Scientist: The target is a predicted GNAT-family N-acyltransferase from Betaproteobacteria: MSTTLTVGPWSALGSAASQVRNAVFVQEQGIPAEMEWDVADQDAVHAVVYDAQGAPVATGRLLPQSPGVARIGRMAVLKTLRGSHLGQRVLEALVQAARERGDVEVCLHAQTSAQGFYERLGFTPRGAVYAEVGIPHIQMFLNIG

The starting design is a 71-residue minibinder: SRRLKRIVQKAASLLIRQSDKAGNEELKSFIEEIKSIVDNVPLTDEQLEAIKQLLIAIFRYYFPHLLDWNQ

Predicted starting complex, target first:
Amino acid sequence: MSTTLTVGPWSALGSAASQVRNAVFVQEQGIPAEMEWDVADQDAVHAVVYDAQGAPVATGRLLPQSPGVARIGRMAVLKTLRGSHLGQRVLEALVQAARERGDVEVCLHAQTSAQGFYERLGFTPRGAVYAEVGIPHIQMFLNIG
Amino acid sequence: SRRLKRIVQKAASLLIRQSDKAGNEELKSFIEEIKSIVDNVPLTDEQLEAIKQLLIAIFRYYFPHLLDWNQ
């Protein structure tokens, strides 16, 4: 099925990103909508994938972490479309946006079960494994400068 | 209002579940006390809003990466 991917600011993509994040974090995971949103969205670069009917189906955001360093988060893919490379497309688009604006590093916090996926995309683990919600996580980073 | 109260109750319930999964009994007990107050004490909307902001701050401090994943 044909899909399109758009990268842009919250002012352009916020409605579409919110639809995907609501479906995944609020509806599926039970996170209250008021906790899902934060003010960082306004300073982030967003990516949204749309299906052939124009419905948003995947999203992620690229936040400034520190000078030259960006963090990827709020990665969400609709449940029925997981395993179809949409998350990889979002990740790659956000890394490219970081390169284009002159960042030298992208980082993220991955469940250790996904560590291999990010390593195959060039990310390297950094720091200690830590638990969040009883699920082990590790910081991952990619040099892009 | 009834809507604001429900939002606060849902936020507290989430934090109780996440604290339990994390094995953080002290945080779990603290949020259970807050939820008991919200459930049983008539609070103004100003008080409910303040509790909501506290729960949001607690969520962001203890579970900052919960919303970063989904692959």

Where does it sit?

Colleague: The binder's first and third helices lie against target I31, P32, E34, M35 and V133. Its C-terminal loop sets L67 against target F25, I31, E36 and R74, while binder D68 forms salt bridges with target R71 and R74. Nothing here is measured; structures and effects on binding are all model predictions.

Scientist: Does W69G make this a better or a worse binder?

Colleague: Neither; it is predicted to stay comparable. This loop tryptophan only grazes target F25, Q29, M75 and Q111, so there may be little to lose. Glycine still brushes F25 and M75, though binder N70 leaves target V24. The start remains the working design.

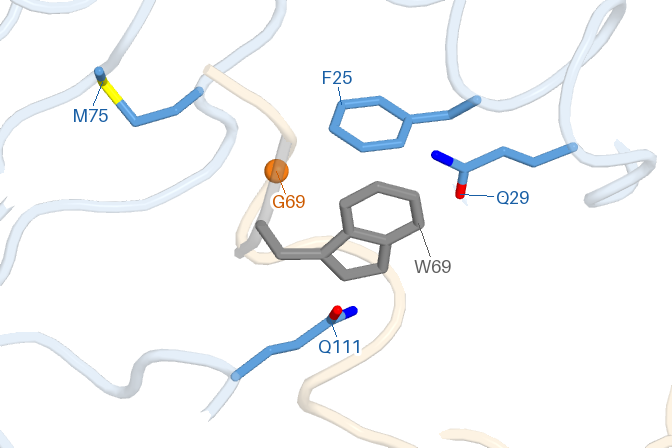
W69G, with the old side chain in gray, the new residue in orange and target F25, Q29, M75 and Q111 in blue. Here and below, any dashes link polar atoms that lie close in one sampled model; a bond that most other predictions lack is treated as absent in the text.

Scientist: Is the L14I variant a gain or a loss for binding?

Colleague: A predicted loss. Leucine, in the first helix, rests on target I31 and P32, while the variant has no reliable placement. Isoleucine is similarly hydrophobic, so its branching next to the backbone may be the difficulty.

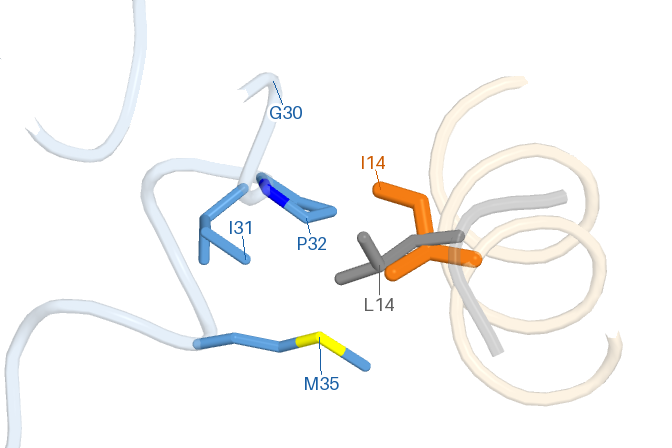
L14I beside target G30, I31, P32 and M35.

Scientist: What does L15D do to complex formation?

Colleague: It is predicted to disfavour it. This first-helix leucine lies against target M35, and with aspartate no dependable pose emerges. A charge is probably a poor partner for that nonpolar methionine.

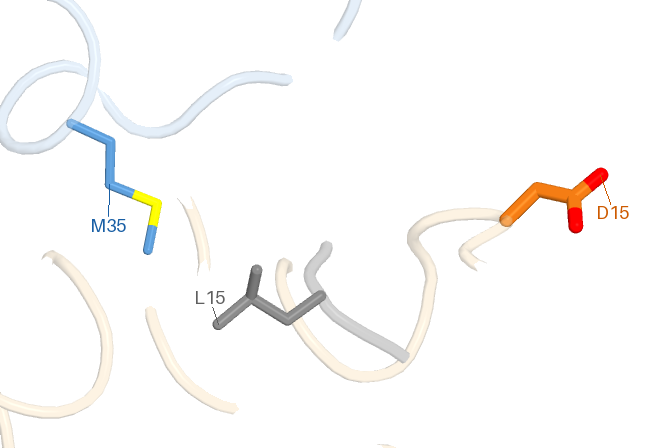
L15D near target M35, with the variant laid onto the earlier design's pose.

Scientist: Is N70K a gain-of-affinity mutation?

Colleague: No, predicted affinity is about unchanged. The loop asparagine touches target V24, but the lysine variant's placement is uncertain, so contacts cannot explain the tie.

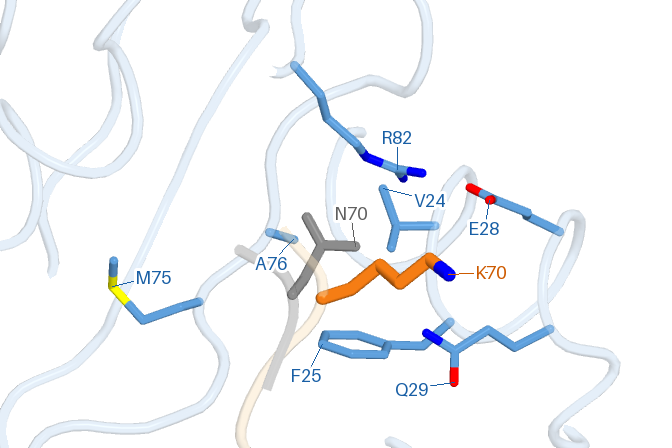
N70K among target V24, F25, E28, Q29 and M75.

Scientist: Is the binder better or worse with L14F?

Colleague: Better, by prediction. Phenylalanine keeps leucine's contacts with target I31 and P32 and extends to G30 and M35, although binder A11 loosens from M35. The broad ring plausibly covers this nonpolar patch more fully. L14F enters the working design.

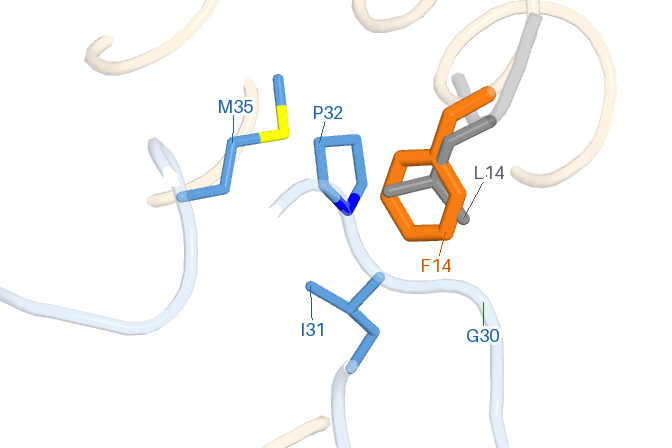
L14F beside target G30, I31, P32 and M35.

Scientist: Is F59Y with Y62K a gain or a loss?

Colleague: A loss, in the model. In the third helix, F59 rests on target M35 and Y62 only skims target E132. The variant cannot be placed with confidence. An added hydroxyl may suit the methionine poorly, but either mutation could be responsible.

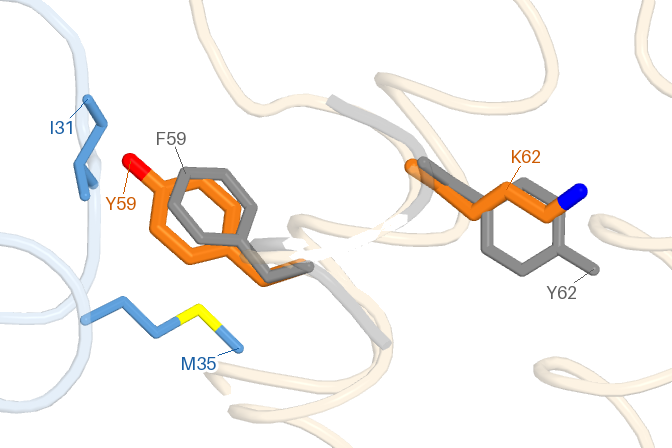
The F59Y, Y62K variant, with target I31 and M35.

Scientist: How does N70L affect complex formation?

Colleague: It is predicted to leave it about the same. In the working design, N70 touches target V24 and F25 and makes a backbone hydrogen bond with M75. Leucine merely grazes M75, which suggests that this arrangement of the tail is dispensable. Asparagine stays.

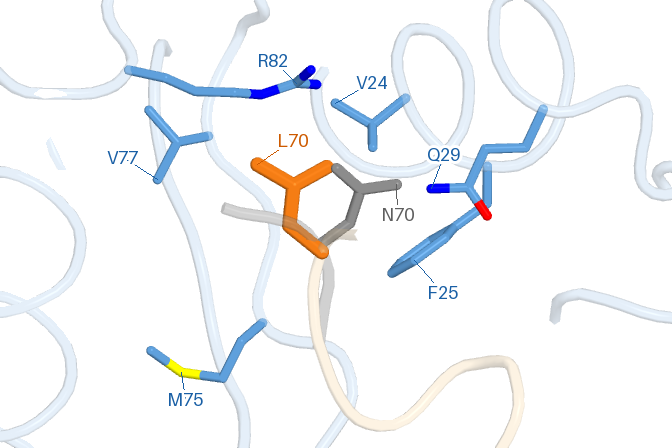
N70L among target V24, F25, Q29 and M75.

Scientist: Does L67K raise affinity?

Colleague: No, it reduces predicted affinity. Lysine still reaches target I31, E36 and R74, but loses leucine's contact with F25 and its backbone hydrogen bond to R74. It also brings a positive charge near that arginine, so lost packing and repulsion may both contribute. Elsewhere, binder D68 gains a salt bridge to target R74, and binder I56 leaves target E34.

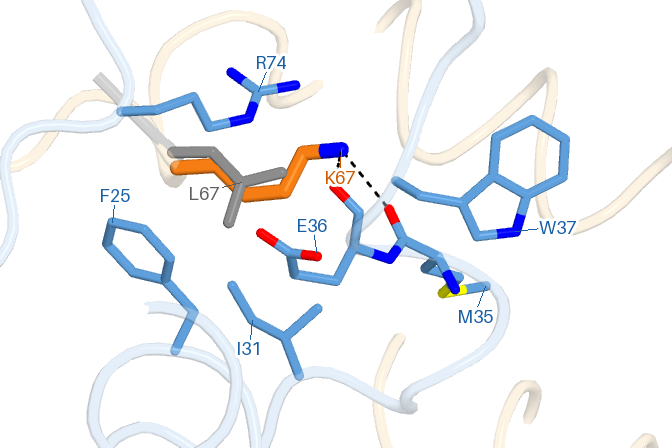
L67K among target F25, I31, E36 and R74.

Scientist: Do A22V and F63P together make a better or a worse binder?

Colleague: A far worse one, as modelled. A22, in the first helix, hardly reaches target V133 and G134, while F63, just past the third helix, lies on target E132 and V133. The variant has no trustworthy pose. Proline removes the aromatic ring and constrains the backbone, a plausible cause, though valine's share is unknown.

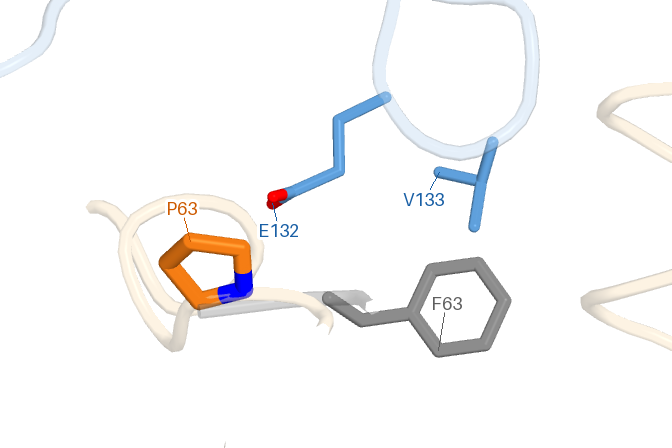
F63P near target E132 and V133, with the variant laid onto the earlier design's pose.

Scientist: Is W69R a gain or a loss?

Colleague: Computationally, a wash. In the working design, the tryptophan now lies against target M75, F117 and Y118; arginine meets target H137 instead. Binder N70 picks up target Y118 and the H109 backbone, binder D68 pairs with target R74, and binder I56 leaves target E34. These exchanges may cancel, and the mutation is not kept.

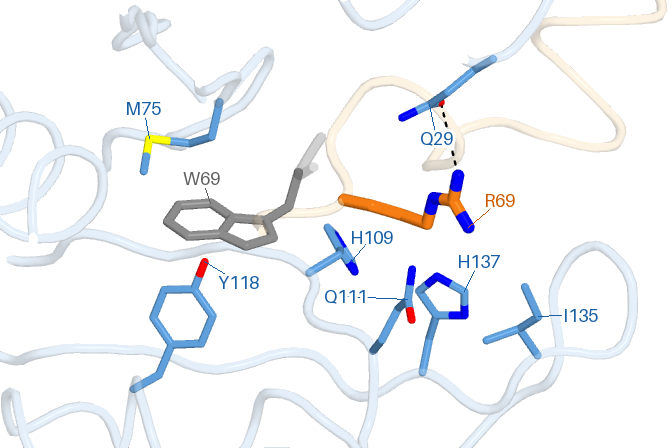
W69R among target M75, H109, Y118 and H137.

Scientist: What do Q18W and F59L do to complex formation?

Colleague: They are predicted to disfavour it strongly. Binder Q18 sets the first helix against target V133, and binder F59 sets the third against target M35. With no reliable pose for the variant, crowding by tryptophan and poorer coverage by leucine are both only possibilities.

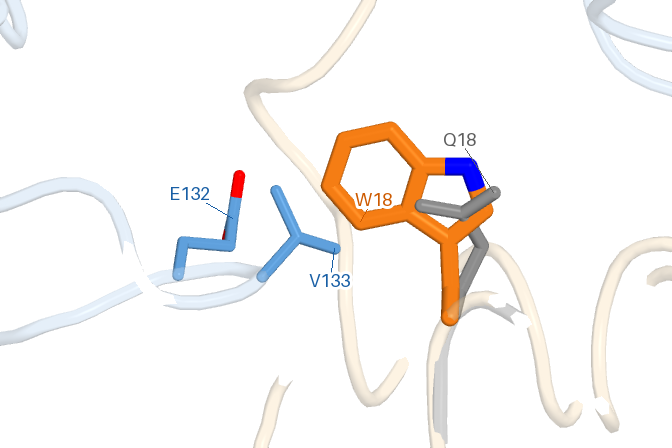
Q18W near target E132 and V133, with the variant laid onto the earlier design's pose.

Scientist: Does F59I increase affinity?

Colleague: No, predicted affinity falls sharply. The ring that meets target M35 is gone, and the binder's placement becomes uncertain. Hydrophobicity alone seems insufficient here; phenylalanine's flat face and reach probably matter, since aromatic rings pair well with methionine.

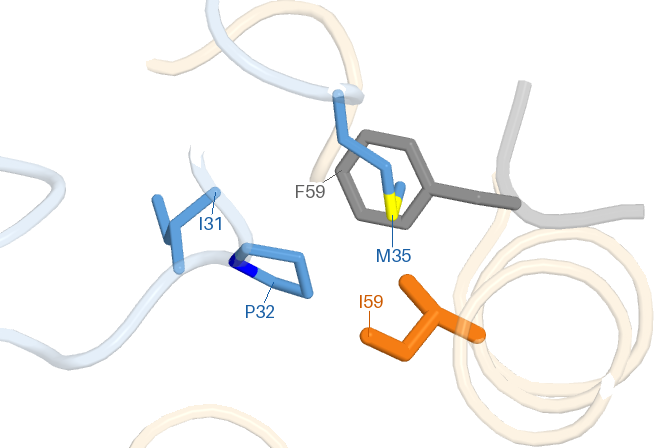
F59I beside target I31, P32 and M35.

Scientist: Is the binder better or worse with F59Y and L67K combined?

Colleague: Far worse, by prediction. The pair alters both the ring on target M35 and the leucine beside target F25 and R74, leaving no dependable pose. L67K alone costs less, which suggests that tyrosine adds to the damage.

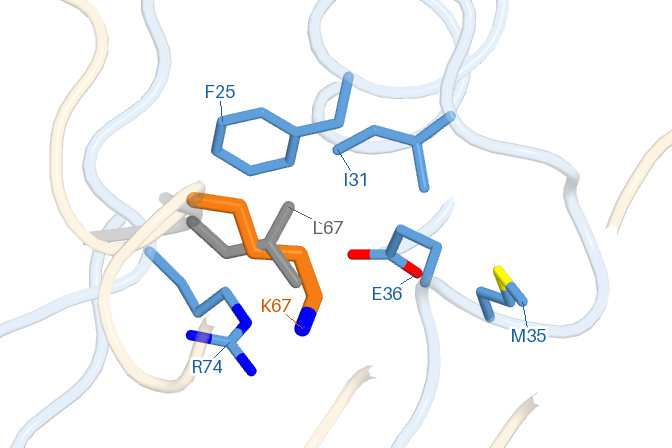
L67K in the paired variant, among target F25, I31, M35, E36 and R74.

Scientist: Is D20G with W69G a gain or a loss?

Colleague: A predicted gain. Position 20, in the first helix, has no steady target contact before or after. Glycine at 69 gives up tryptophan's packing against target M75, F117 and Y118, and only brushes F25 and M75. Binder N70 now hydrogen-bonds to the target H109 backbone and touches A110 and Y118, while binder D68 leaves target G73.

Glycine may let the tail settle differently. Still, W69G alone is neutral in the starting design and D20G is not isolated, so neither gets sole credit. Both join the working design.

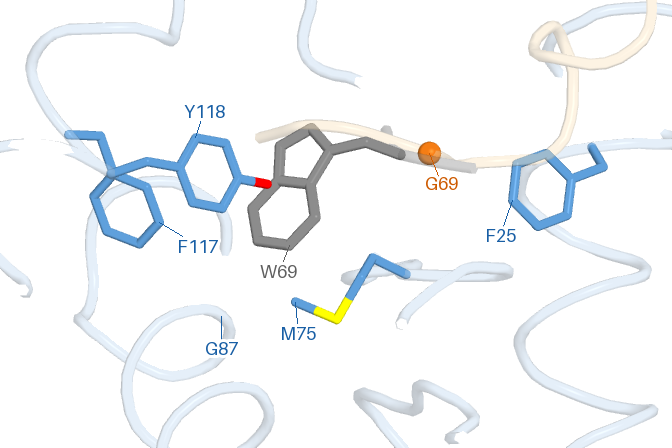
W69G among target F25, M75, F117 and Y118.

Scientist: How do I7L and D68E affect complex formation?

Colleague: It is predicted to be strongly disfavoured. Position 7, in the first helix, still touches target E34. Glutamate at 68 keeps the salt bridge to target R71 and the backbone bonds to R74 and M75. Farther along, binder N70 trades target H109, A110 and Y118 for the M75 backbone, and binder Q71 takes up target F117 and Y118. That shift may be costly, but the mutated residues' own contacts do not explain the drop.

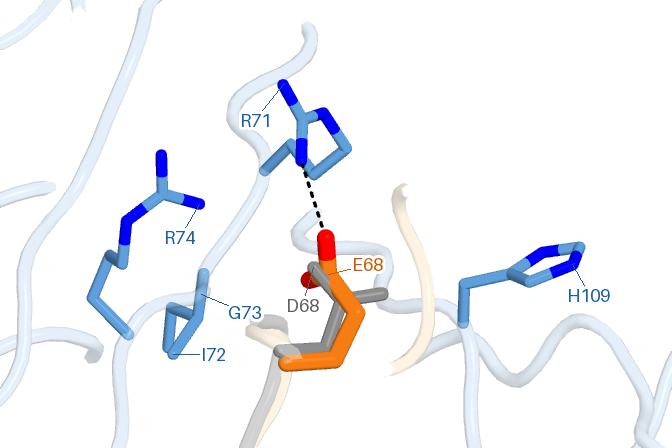
D68E beside target R71, I72, G73, R74 and H109.

Scientist: Is A11M a gain-of-affinity mutation?

Colleague: Yes, predicted affinity improves. This first-helix alanine scarcely reaches target P32 and M35, whereas methionine settles against both and against E34. Its long, flexible side chain probably fills space that alanine leaves open. A11M is carried forward.

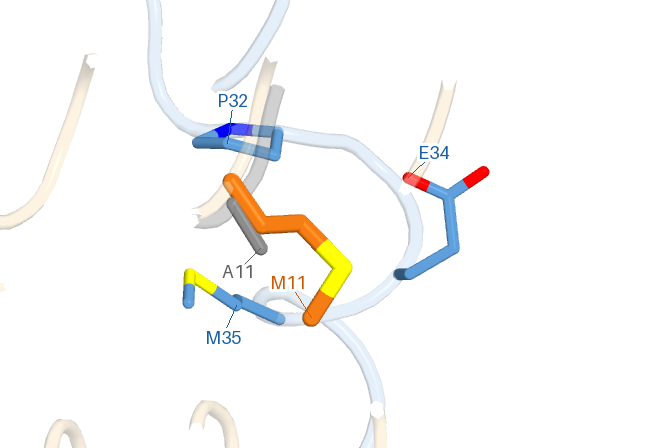
A11M beside target P32, E34 and M35.

Scientist: Do M11D and L67F make the binder better or worse?

Colleague: Far worse, in the model. Aspartate loses target P32 and puts a negative charge beside target E34. Phenylalanine retains leucine's contacts, but neighbouring binder D68 exchanges its backbone bonds to target R74 and M75 for a salt bridge to R74 and contact with G73. Binder I56 also replaces I7 against target E34. Repulsion and a shifted loop are both plausible causes.

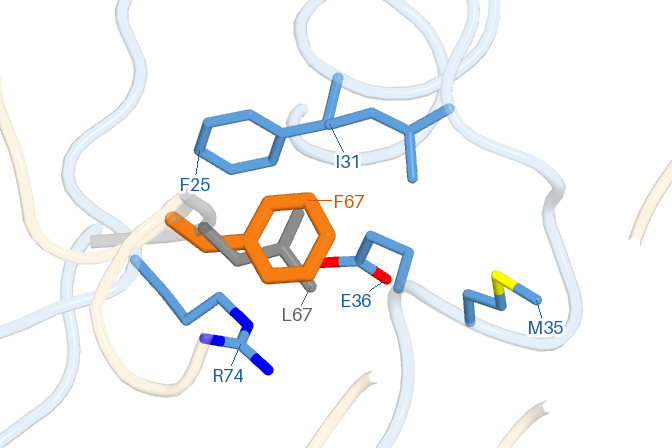
L67F among target F25, I31, M35, E36 and R74.

Scientist: Is K21Q with L67V a gain or a loss?

Colleague: A computed loss. Glutamine, in the first helix, touches target V133 as lysine does. The shorter valine loses target F25 and the backbone bond to R74. Binder D68 again swaps its backbone bonds for a salt bridge to target R74, and binder N70 leaves target L108. This points toward valine without isolating it.

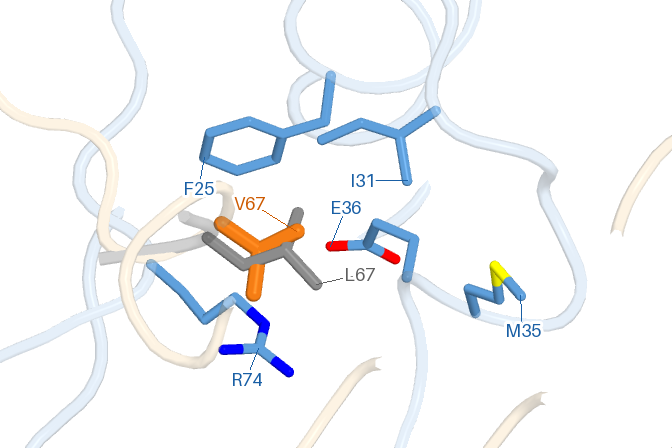
L67V among target F25, I31, M35, E36 and R74.

Scientist: What does G69S do to complex formation?

Colleague: It is predicted to disfavour it. Where glycine skims target F25 and M75, serine touches and hydrogen-bonds to target H137. However, binder D68 trades its backbone pairing with target R74 and M75 for other contacts with G73 and R74, and binder M11 leaves target E34. The lost pairing may outweigh the new bonds. Size alone is an unlikely cause, since earlier designs tolerate tryptophan and arginine here.

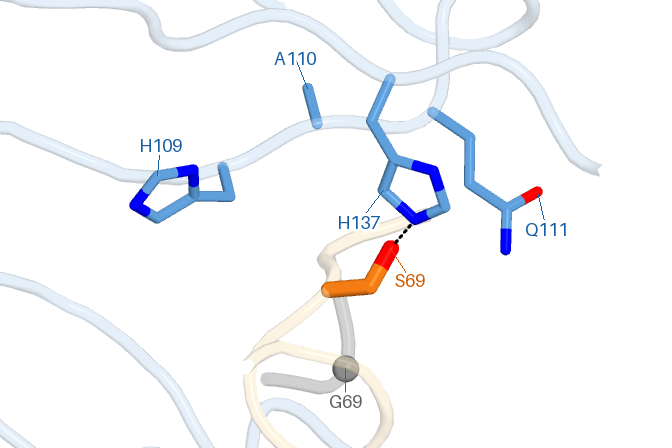
G69S near target H109, A110, Q111 and H137, with the old binder laid onto the new pose.

Scientist: Which design is best overall?

Colleague: The one carrying A11M, L14F, D20G and W69G, which has a confidently modelled interface and is predicted to bind far better than the start: SRRLKRIVQKMASFLIRQSGKAGNEELKSFIEEIKSIVDNVPLTDEQLEAIKQLLIAIFRYYFPHLLDGNQ

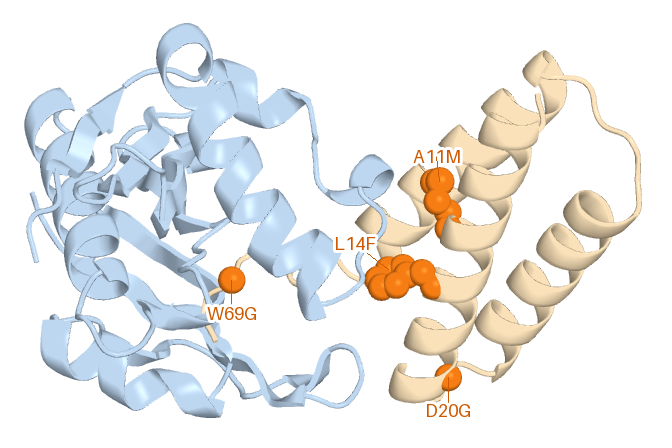
The whole final complex, with the target pale blue, the binder pale orange and side chains that differ from the start as orange spheres.

Scientist: What does this target want from a binder?

Colleague: The predictions favour generous nonpolar cover over target G30 to M35: methionine at binder position 11, phenylalanine at 14 and 59, and leucine at 15. Alongside, binder F63 rests on target E132 and V133, and the backbone of binder H65 and L66 bonds to that E132.

In the tail, they favour leucine at 67, reaching target F25, and aspartate at 68, paired with target R71 while its backbone bonds to R74 and M75. Glycine at 69, gained together with glycine at 20, accompanies binder N70 settling by target H109, A110 and Y118.

They disfavour aspartate at 15, isoleucine at 14 or 59, and serine in place of glycine at 69. Like charges also appear worth avoiding, beside target R74 and possibly E34. An extra salt bridge to R74 does not rescue the variants that lose packing and backbone pairing.